# Substitutions in a minibinder against ThiS

The target is the sulfur carrier protein ThiS from Bacteroidota.

Target sequence: MHVIVNQQAMELPDSASVPDLLSALQINSIKGIALAVNDQIVRREHWNDFRFSSNDNILIIKATQGG

Starting binder sequence: MSELEEFIKLFLEELSPPERKIFKYLLDYGNSEKVEKLIARFIKYMRFDLKDYQKFKKKGFNLTPKEYRKIFKKKHKKHVKKFKKLLKKVAKKQ

Here is the predicted structure of the unmutated complex.
Amino acid sequence: MHVIVNQQAMELPDSASVPDLLSALQINSIKGIALAVNDQIVRREHWNDFRFSSNDNILIIKATQGG
Amino acid sequence: MSELEEFIKLFLEELSPPERKIFKYLLDYGNSEKVEKLIARFIKYMRFDLKDYQKFKKKGFNLTPKEYRKIFKKKHKKHVKKFKKLLKKVAKKQ
């Protein structure tokens, strides 16, 4: 299915999970990450149950330590 | 890196190291409505930067996100100041 992640088009498996998204982005840690889908925050406690839909607008925020 | 990701990076660089640490902590361990509002405020400012920047690109200006923020720094400094105040307020309640 087609989605948009941080303004960039991306293909995910149908009914992809948050772990599927992170794997596709080669993100190995959930530390410092916030997720919003269609302008709604997806709380981390719901990441295991959340499933993406076609044409979802996905925003990933990575807060880095230090800097 | 997308333009949105550049604006996220630039905004975070304007926070102090302790402020970035607090924000990361709230993202990792915060689970309240106040933390959600903090994240929503961050997203609002990033979308504002992106939308405004894209208007300049459509007019033919060839600016990077960094150059754009430098030229229009007064507006972005206001957003950073407001975000820092909210960050401190939310952190006190955790």

All structures and binding changes here are computed predictions, and none is confirmed by measurement.

## Round 1: N to K at position 31

For the N to K variant, predicted affinity stays about level. This binder loop residue hydrogen-bonds to target R43 through its backbone, which lysine can do as well as asparagine. The starting design remains the parent sequence.

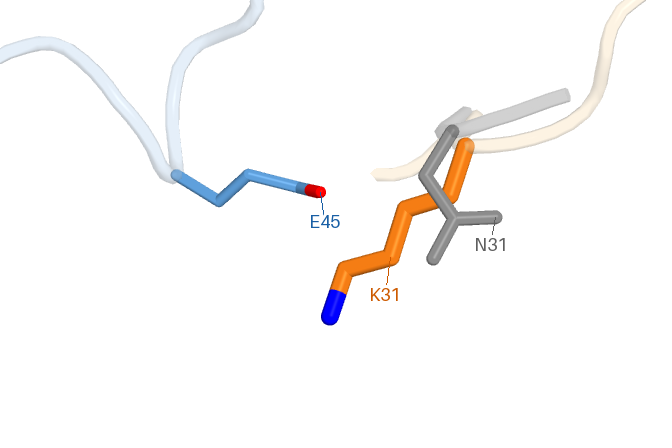
N to K at binder position 31 beside target E45, with the old side chain gray, the new one orange and target residues blue. Each close-up shows one of several predicted models, with close polar atoms joined by dashes; the text counts only contacts that most of the models share.

## Round 2: S to A at position 2, E to K at position 36

The computed verdict on this pair is a large loss. Binder S2, near the N terminus, hydrogen-bonds to the target's N6 backbone and touches Q8; alanine keeps no steady contact, and neighboring binder residues lose contacts too. In helix 3, K36 still touches target R43 but gives up glutamate's salt bridge to it and the packing on I41. Like charges now meet, although either substitution could cause the loss. Both are dropped.

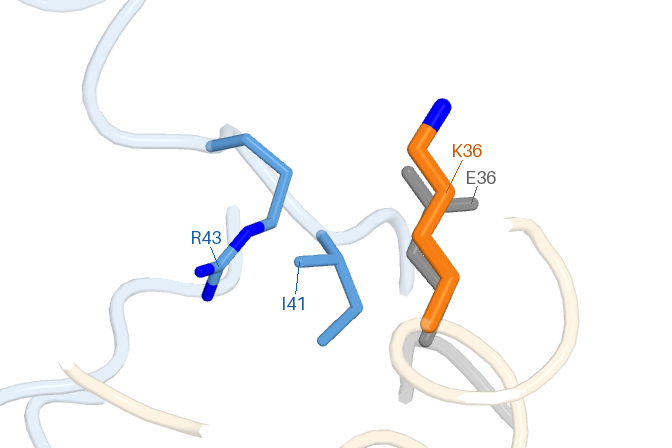
E to K at binder position 36, with target I41 and R43.

## Round 3: F to Y at position 42

F to Y seems to diminish predicted affinity. Both rings pack from binder helix 3 against target I61, so the contacts alone do not explain the decline. The added hydroxyl may be poorly suited to this nonpolar spot. F42 stays.

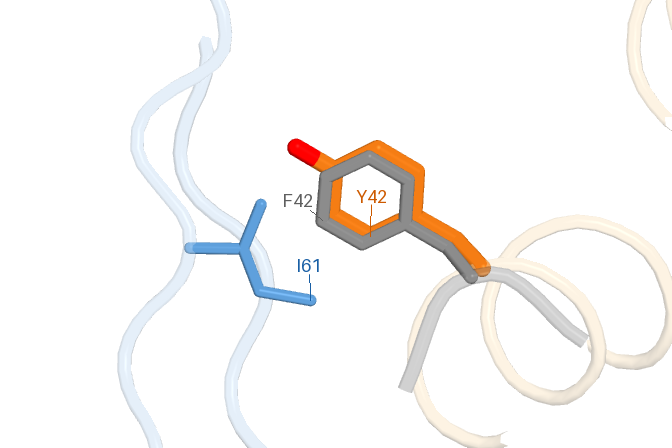
F to Y at binder position 42, with target I61.

## Round 4: D to Y at position 28, F to I at position 42

In the model, these substitutions seem to hurt binding badly, and the variant cannot be placed reliably on the target. In the parent sequence, D28 of helix 2 touches target K31, hydrogen-bonds to the G32 backbone and forms a salt bridge with R44. Tyrosine removes that charge, while isoleucine removes the ring against target I61. Their effects cannot be separated, and neither is kept.

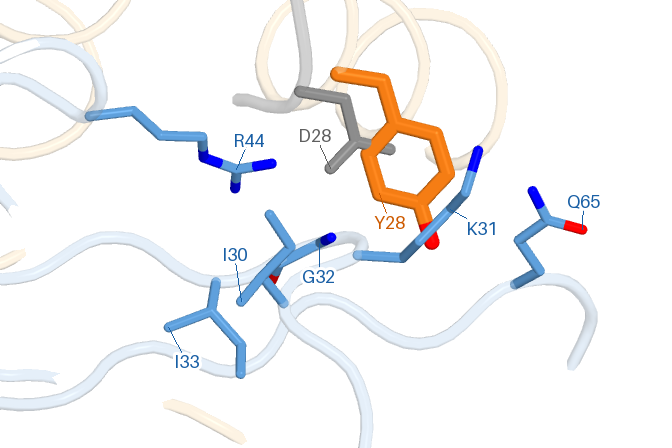
D to Y at binder position 28, laid onto the earlier design's pose, with target I30, K31, G32, I33, R44 and Q65.

## Round 5: E to V at position 3, K to N at position 24

What this pair is predicted to do to binding is weaken it. Binder E3, in helix 1, only grazes target Q7, and valine makes no lasting contact. In helix 2, K24 lies against target K31 and G32; the shorter asparagine keeps G32 but trades K31 for packing and a backbone hydrogen bond at A63. A new hydrogen bond thus need not mean a better design. The parent sequence stands.

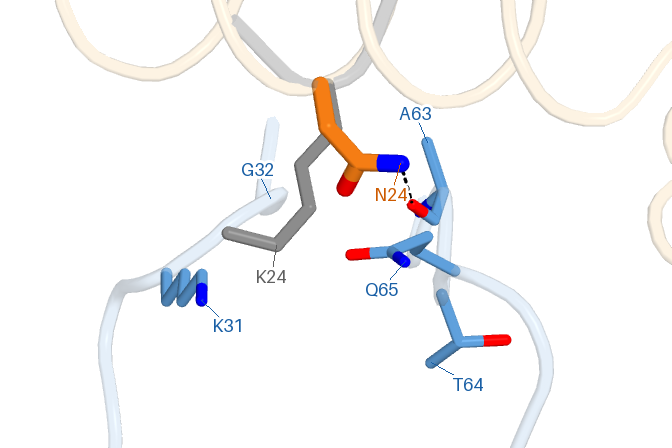
K to N at binder position 24, with target K31, G32, A63, T64 and Q65.

## Round 6: L to Y at position 27

For the L to Y variant, predicted affinity falls sharply. Binder L27, in helix 2, rests on target G32 and A34, and its backbone hydrogen-bonds to R44. With tyrosine, no dependable arrangement of the complex emerges. A large, polar-tipped ring probably does not fit where the helix lies against such small residues. Leucine is retained.

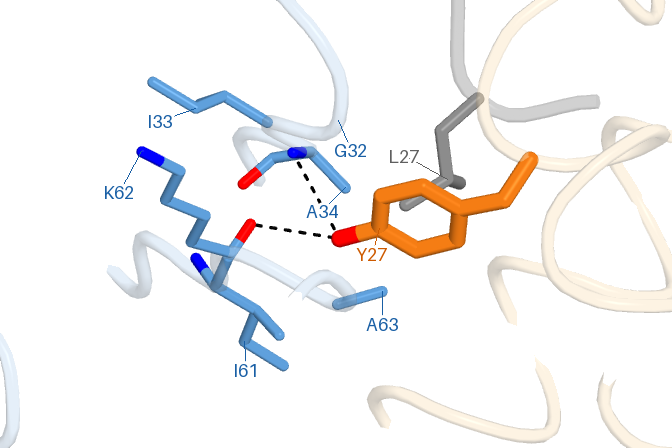
L to Y at binder position 27, with target G32, I33, A34, I61, K62 and A63.

## Round 7: N to S at position 31, F to P at position 42

The computed verdict here is a large loss. Binder S31 loses the backbone hydrogen bond to target R43 and only brushes R43 and E45. P42 loses the packing on target I61, and proline, lacking an amide hydrogen, may also distort helix 3. That makes it the likelier cause, though it is not tested alone. Both are discarded.

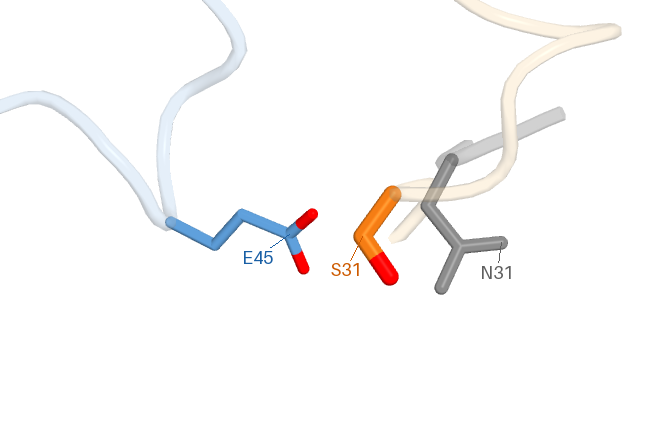
N to S at binder position 31, with target E45.

## Round 8: E to D at position 36

E to D seems to enhance predicted affinity. Aspartate keeps the binder's packing on target I41 and R43 and its salt bridge with R43, so no new contact explains the gain. A shorter, less flexible acid may hold the same charge pair at lower entropic cost. The D36 variant becomes the parent sequence.

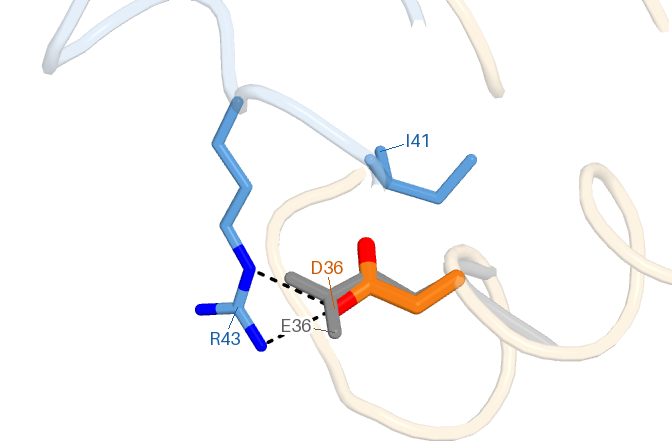
E to D at binder position 36, with target I41 and R43.

## Round 9: R to K at position 20, L to Y at position 27

These substitutions seem to hurt modelled binding severely, leaving the binder's placement uncertain. Its R20, in helix 2, only skims target G66 and G67, and lysine preserves the charge. Tyrosine again replaces the leucine on target G32 and A34, and round 6 suggests that this is enough to explain the result. Neither is kept.

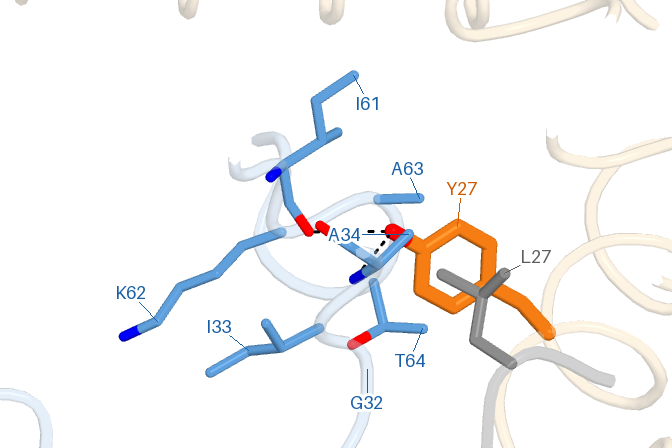
L to Y at binder position 27, with target G32, I33, A34, I61, K62, A63 and T64.

## Round 10: K to Q at position 24

K to Q is predicted to leave binding much as it is. The binder's glutamine keeps contact with target G32 and exchanges K31 for T64. A positive charge therefore appears unnecessary here. With no clear gain, K24 stays.

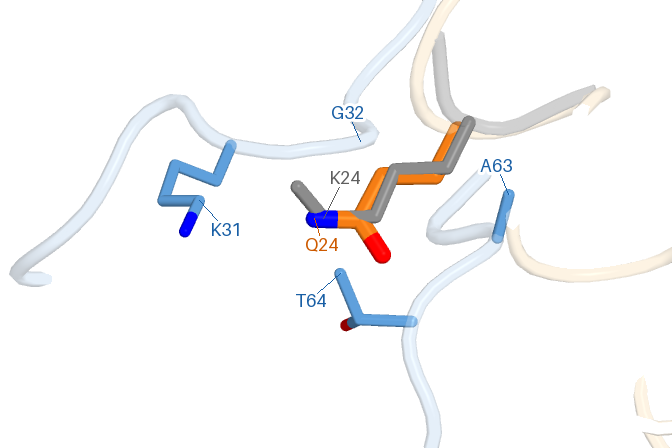
K to Q at binder position 24, with target K31, G32, A63 and T64.

## Round 11: D to W at position 36, F to Y at position 42

For this variant, predicted affinity falls steeply, and no reliable complex is found. Tryptophan puts a bulky, neutral ring in place of the binder acid paired with target R43. Y42 alone causes a smaller decline in round 3, so W36 probably adds to the damage. The parent sequence is unchanged.

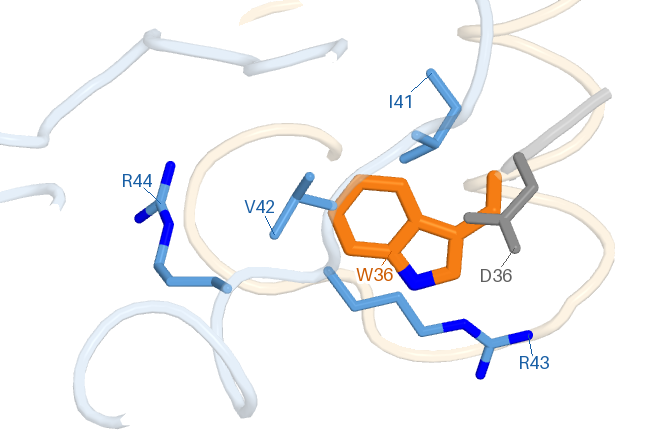
D to W at binder position 36, with target I41, V42, R43 and R44.

## Round 12: E to M at position 13, F to Y at position 42

The computed verdict on this pair is a loss. Binder position 13, in helix 1, has no steady target contact with either side chain. Y42 still packs on target I61, while binder L50 loses contact with target Q7. The outcome resembles round 3, pointing to tyrosine as the likely cause. Both are dropped.

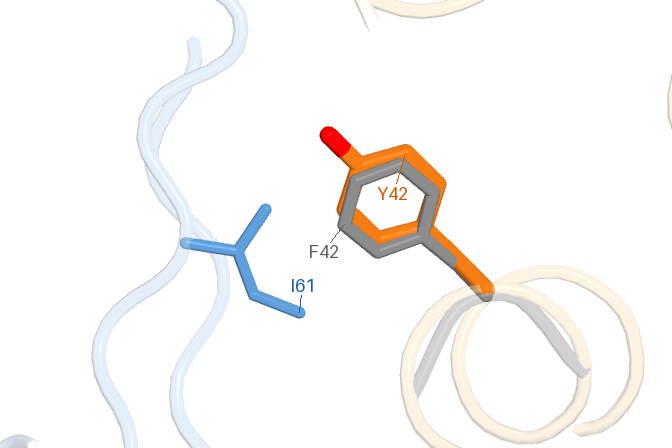
F to Y at binder position 42, with target I61.

## Round 13: L to I at position 27, R to K at position 47

Together these substitutions seem to enhance predicted affinity. Binder I27 keeps target G32 and A34 and also reaches I33, though the backbone hydrogen bond to R44 is lost. In helix 3, K47 preserves arginine's salt bridge with target D39. Isoleucine's branched shape may fit the target surface better, but neither substitution is isolated. Both enter the parent sequence.

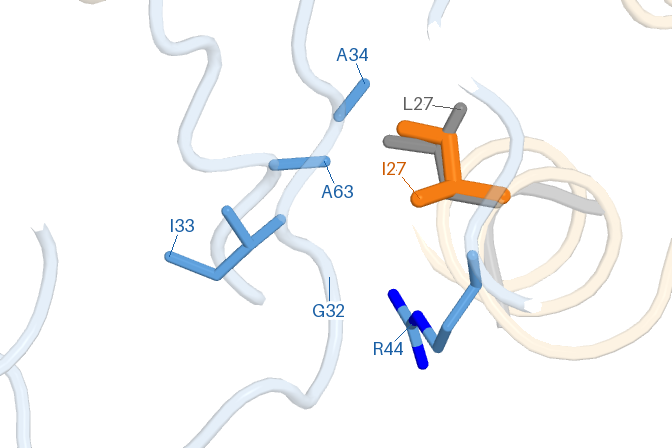
L to I at binder position 27, with target G32, I33, A34, R44 and A63.

## Round 14: K to A at position 24, F to H at position 42

In the model, this pair seems to hurt binding. Binder A24 gives up lysine's packing on target K31 and G32, making only glancing contact with G32, A63 and T64. H42 still meets target I61, but with a smaller, more polar ring. Either could weaken nonpolar packing, and neither is carried forward.

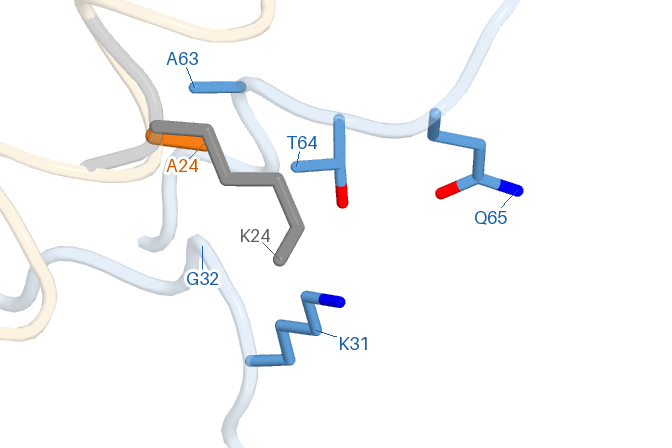
K to A at binder position 24, with target K31, G32, A63, T64 and Q65.

## Round 15: S to T at position 2

S to T is expected to leave binding about as it is. The binder's threonine retains a hydroxyl and the hydrogen bond to the target's N6 backbone. It loses the contact with target Q8, which apparently matters little. S2 stays.

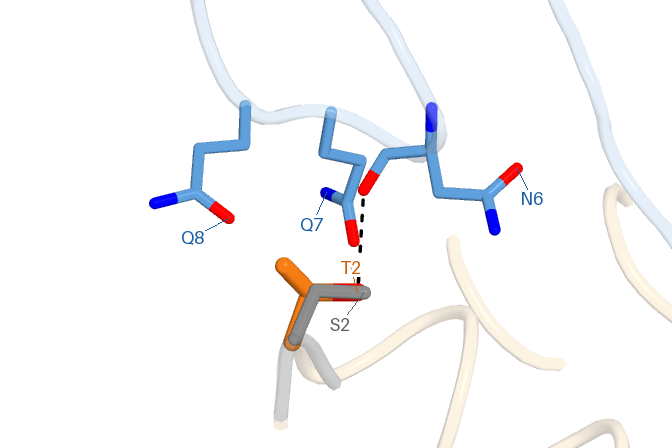
S to T at binder position 2, with target N6, Q7 and Q8.

## Round 16: F to I at position 23

For the F to I variant, predicted affinity falls. Binder F23, in helix 2, packs against target A63, which isoleucine scarcely reaches. The ring's length and breadth seem necessary to cover this small residue, so F23 is retained.

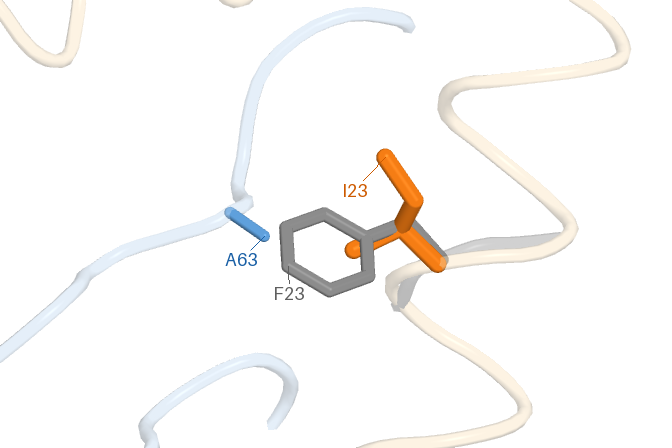
F to I at binder position 23, with target A63.

## Round 17: R to A at position 20

The computed verdict on R to A is neutral. In the current parent sequence, R20 only grazes target T64 and Q65, and alanine grazes Q65. Elsewhere, binder L4 loses its backbone hydrogen bond to target Q7. Neither that bond nor the arginine appears essential, and the parent sequence stands.

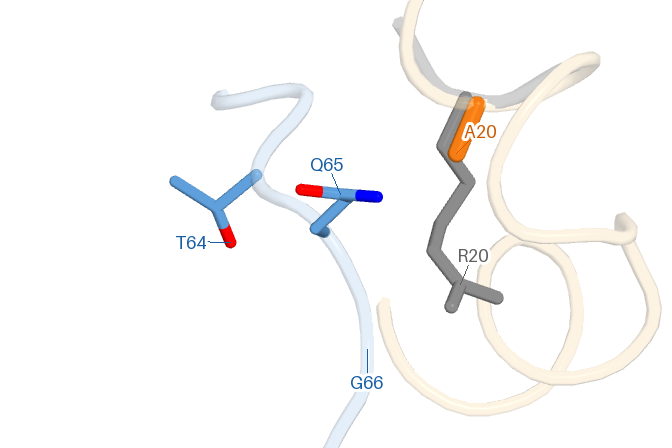
R to A at binder position 20, with target T64, Q65 and G66.

## Round 18: L to I at position 4

L to I seems to enhance predicted affinity. From binder helix 1, both side chains pack on target N6, Q7 and L59. The variant loses the backbone hydrogen bond to Q7, as well as binder L50's contact with that residue, so the contacts do not explain the gain. A better steric fit is possible. I4 is carried forward.

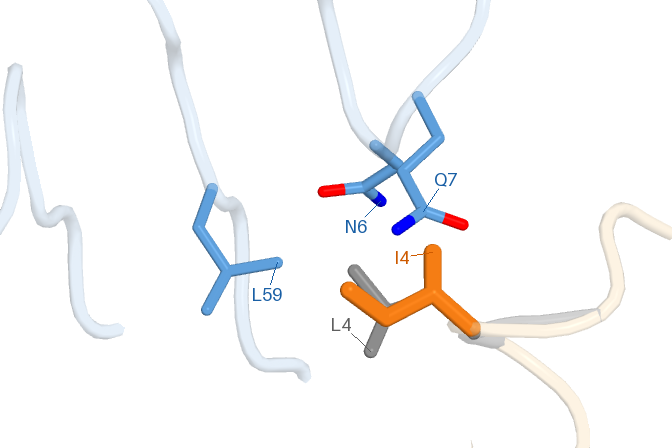
L to I at binder position 4, with target N6, Q7 and L59.

## The resulting design

The best design carries I4, I27, D36 and K47. It is predicted to bind far better than the starting design, with a confidently modelled interface.

Final binder sequence: MSEIEEFIKLFLEELSPPERKIFKYLIDYGNSEKVDKLIARFIKYMKFDLKDYQKFKKKGFNLTPKEYRKIFKKKHKKHVKKFKKLLKKVAKKQ

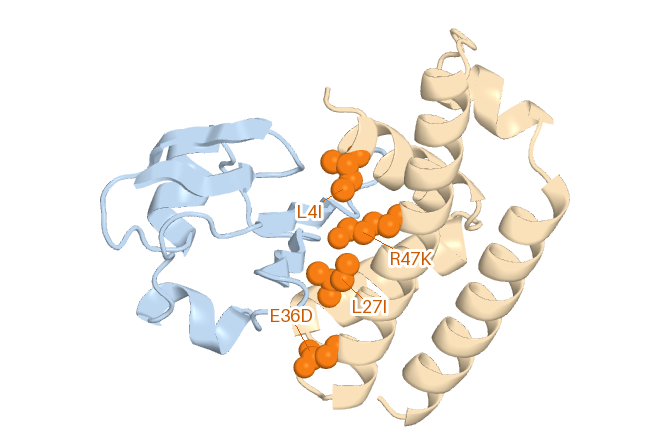
The whole final complex, with the target pale blue, the binder pale orange and side chains that differ from the start as orange spheres.

## What ThiS wants from a binder

The predictions favor close-fitting nonpolar side chains along the target's strands. Binder I4, I8, F42 and I43 cover target L59 and I61, while I27 and I39 cover the patch from G32 to A34, with I39 also reaching I41. Binder L12 and F23 meet target A63. Isoleucine is favored at position 4 and, together with K47, at position 27; phenylalanine is preferred at 23 and 42.

Around this core, the predictions favor complementary charges: binder D28 against target R44, the short acid D36 against R43, and a base at position 47 against D39. Binder S2 and E5 hydrogen-bond to target N6, and binder N31 to target R43 and E45. There is room for threonine at binder position 2, alanine at 20, glutamine at 24 and lysine at 31.

The clearest substitutions to avoid in the binder are tyrosine at 27 or 42 and isoleucine at 23. Removing the acid at 28 or 36, shortening position 24 to asparagine or alanine, and placing isoleucine, histidine or proline at 42 are also disfavored, though that evidence comes only from paired substitutions.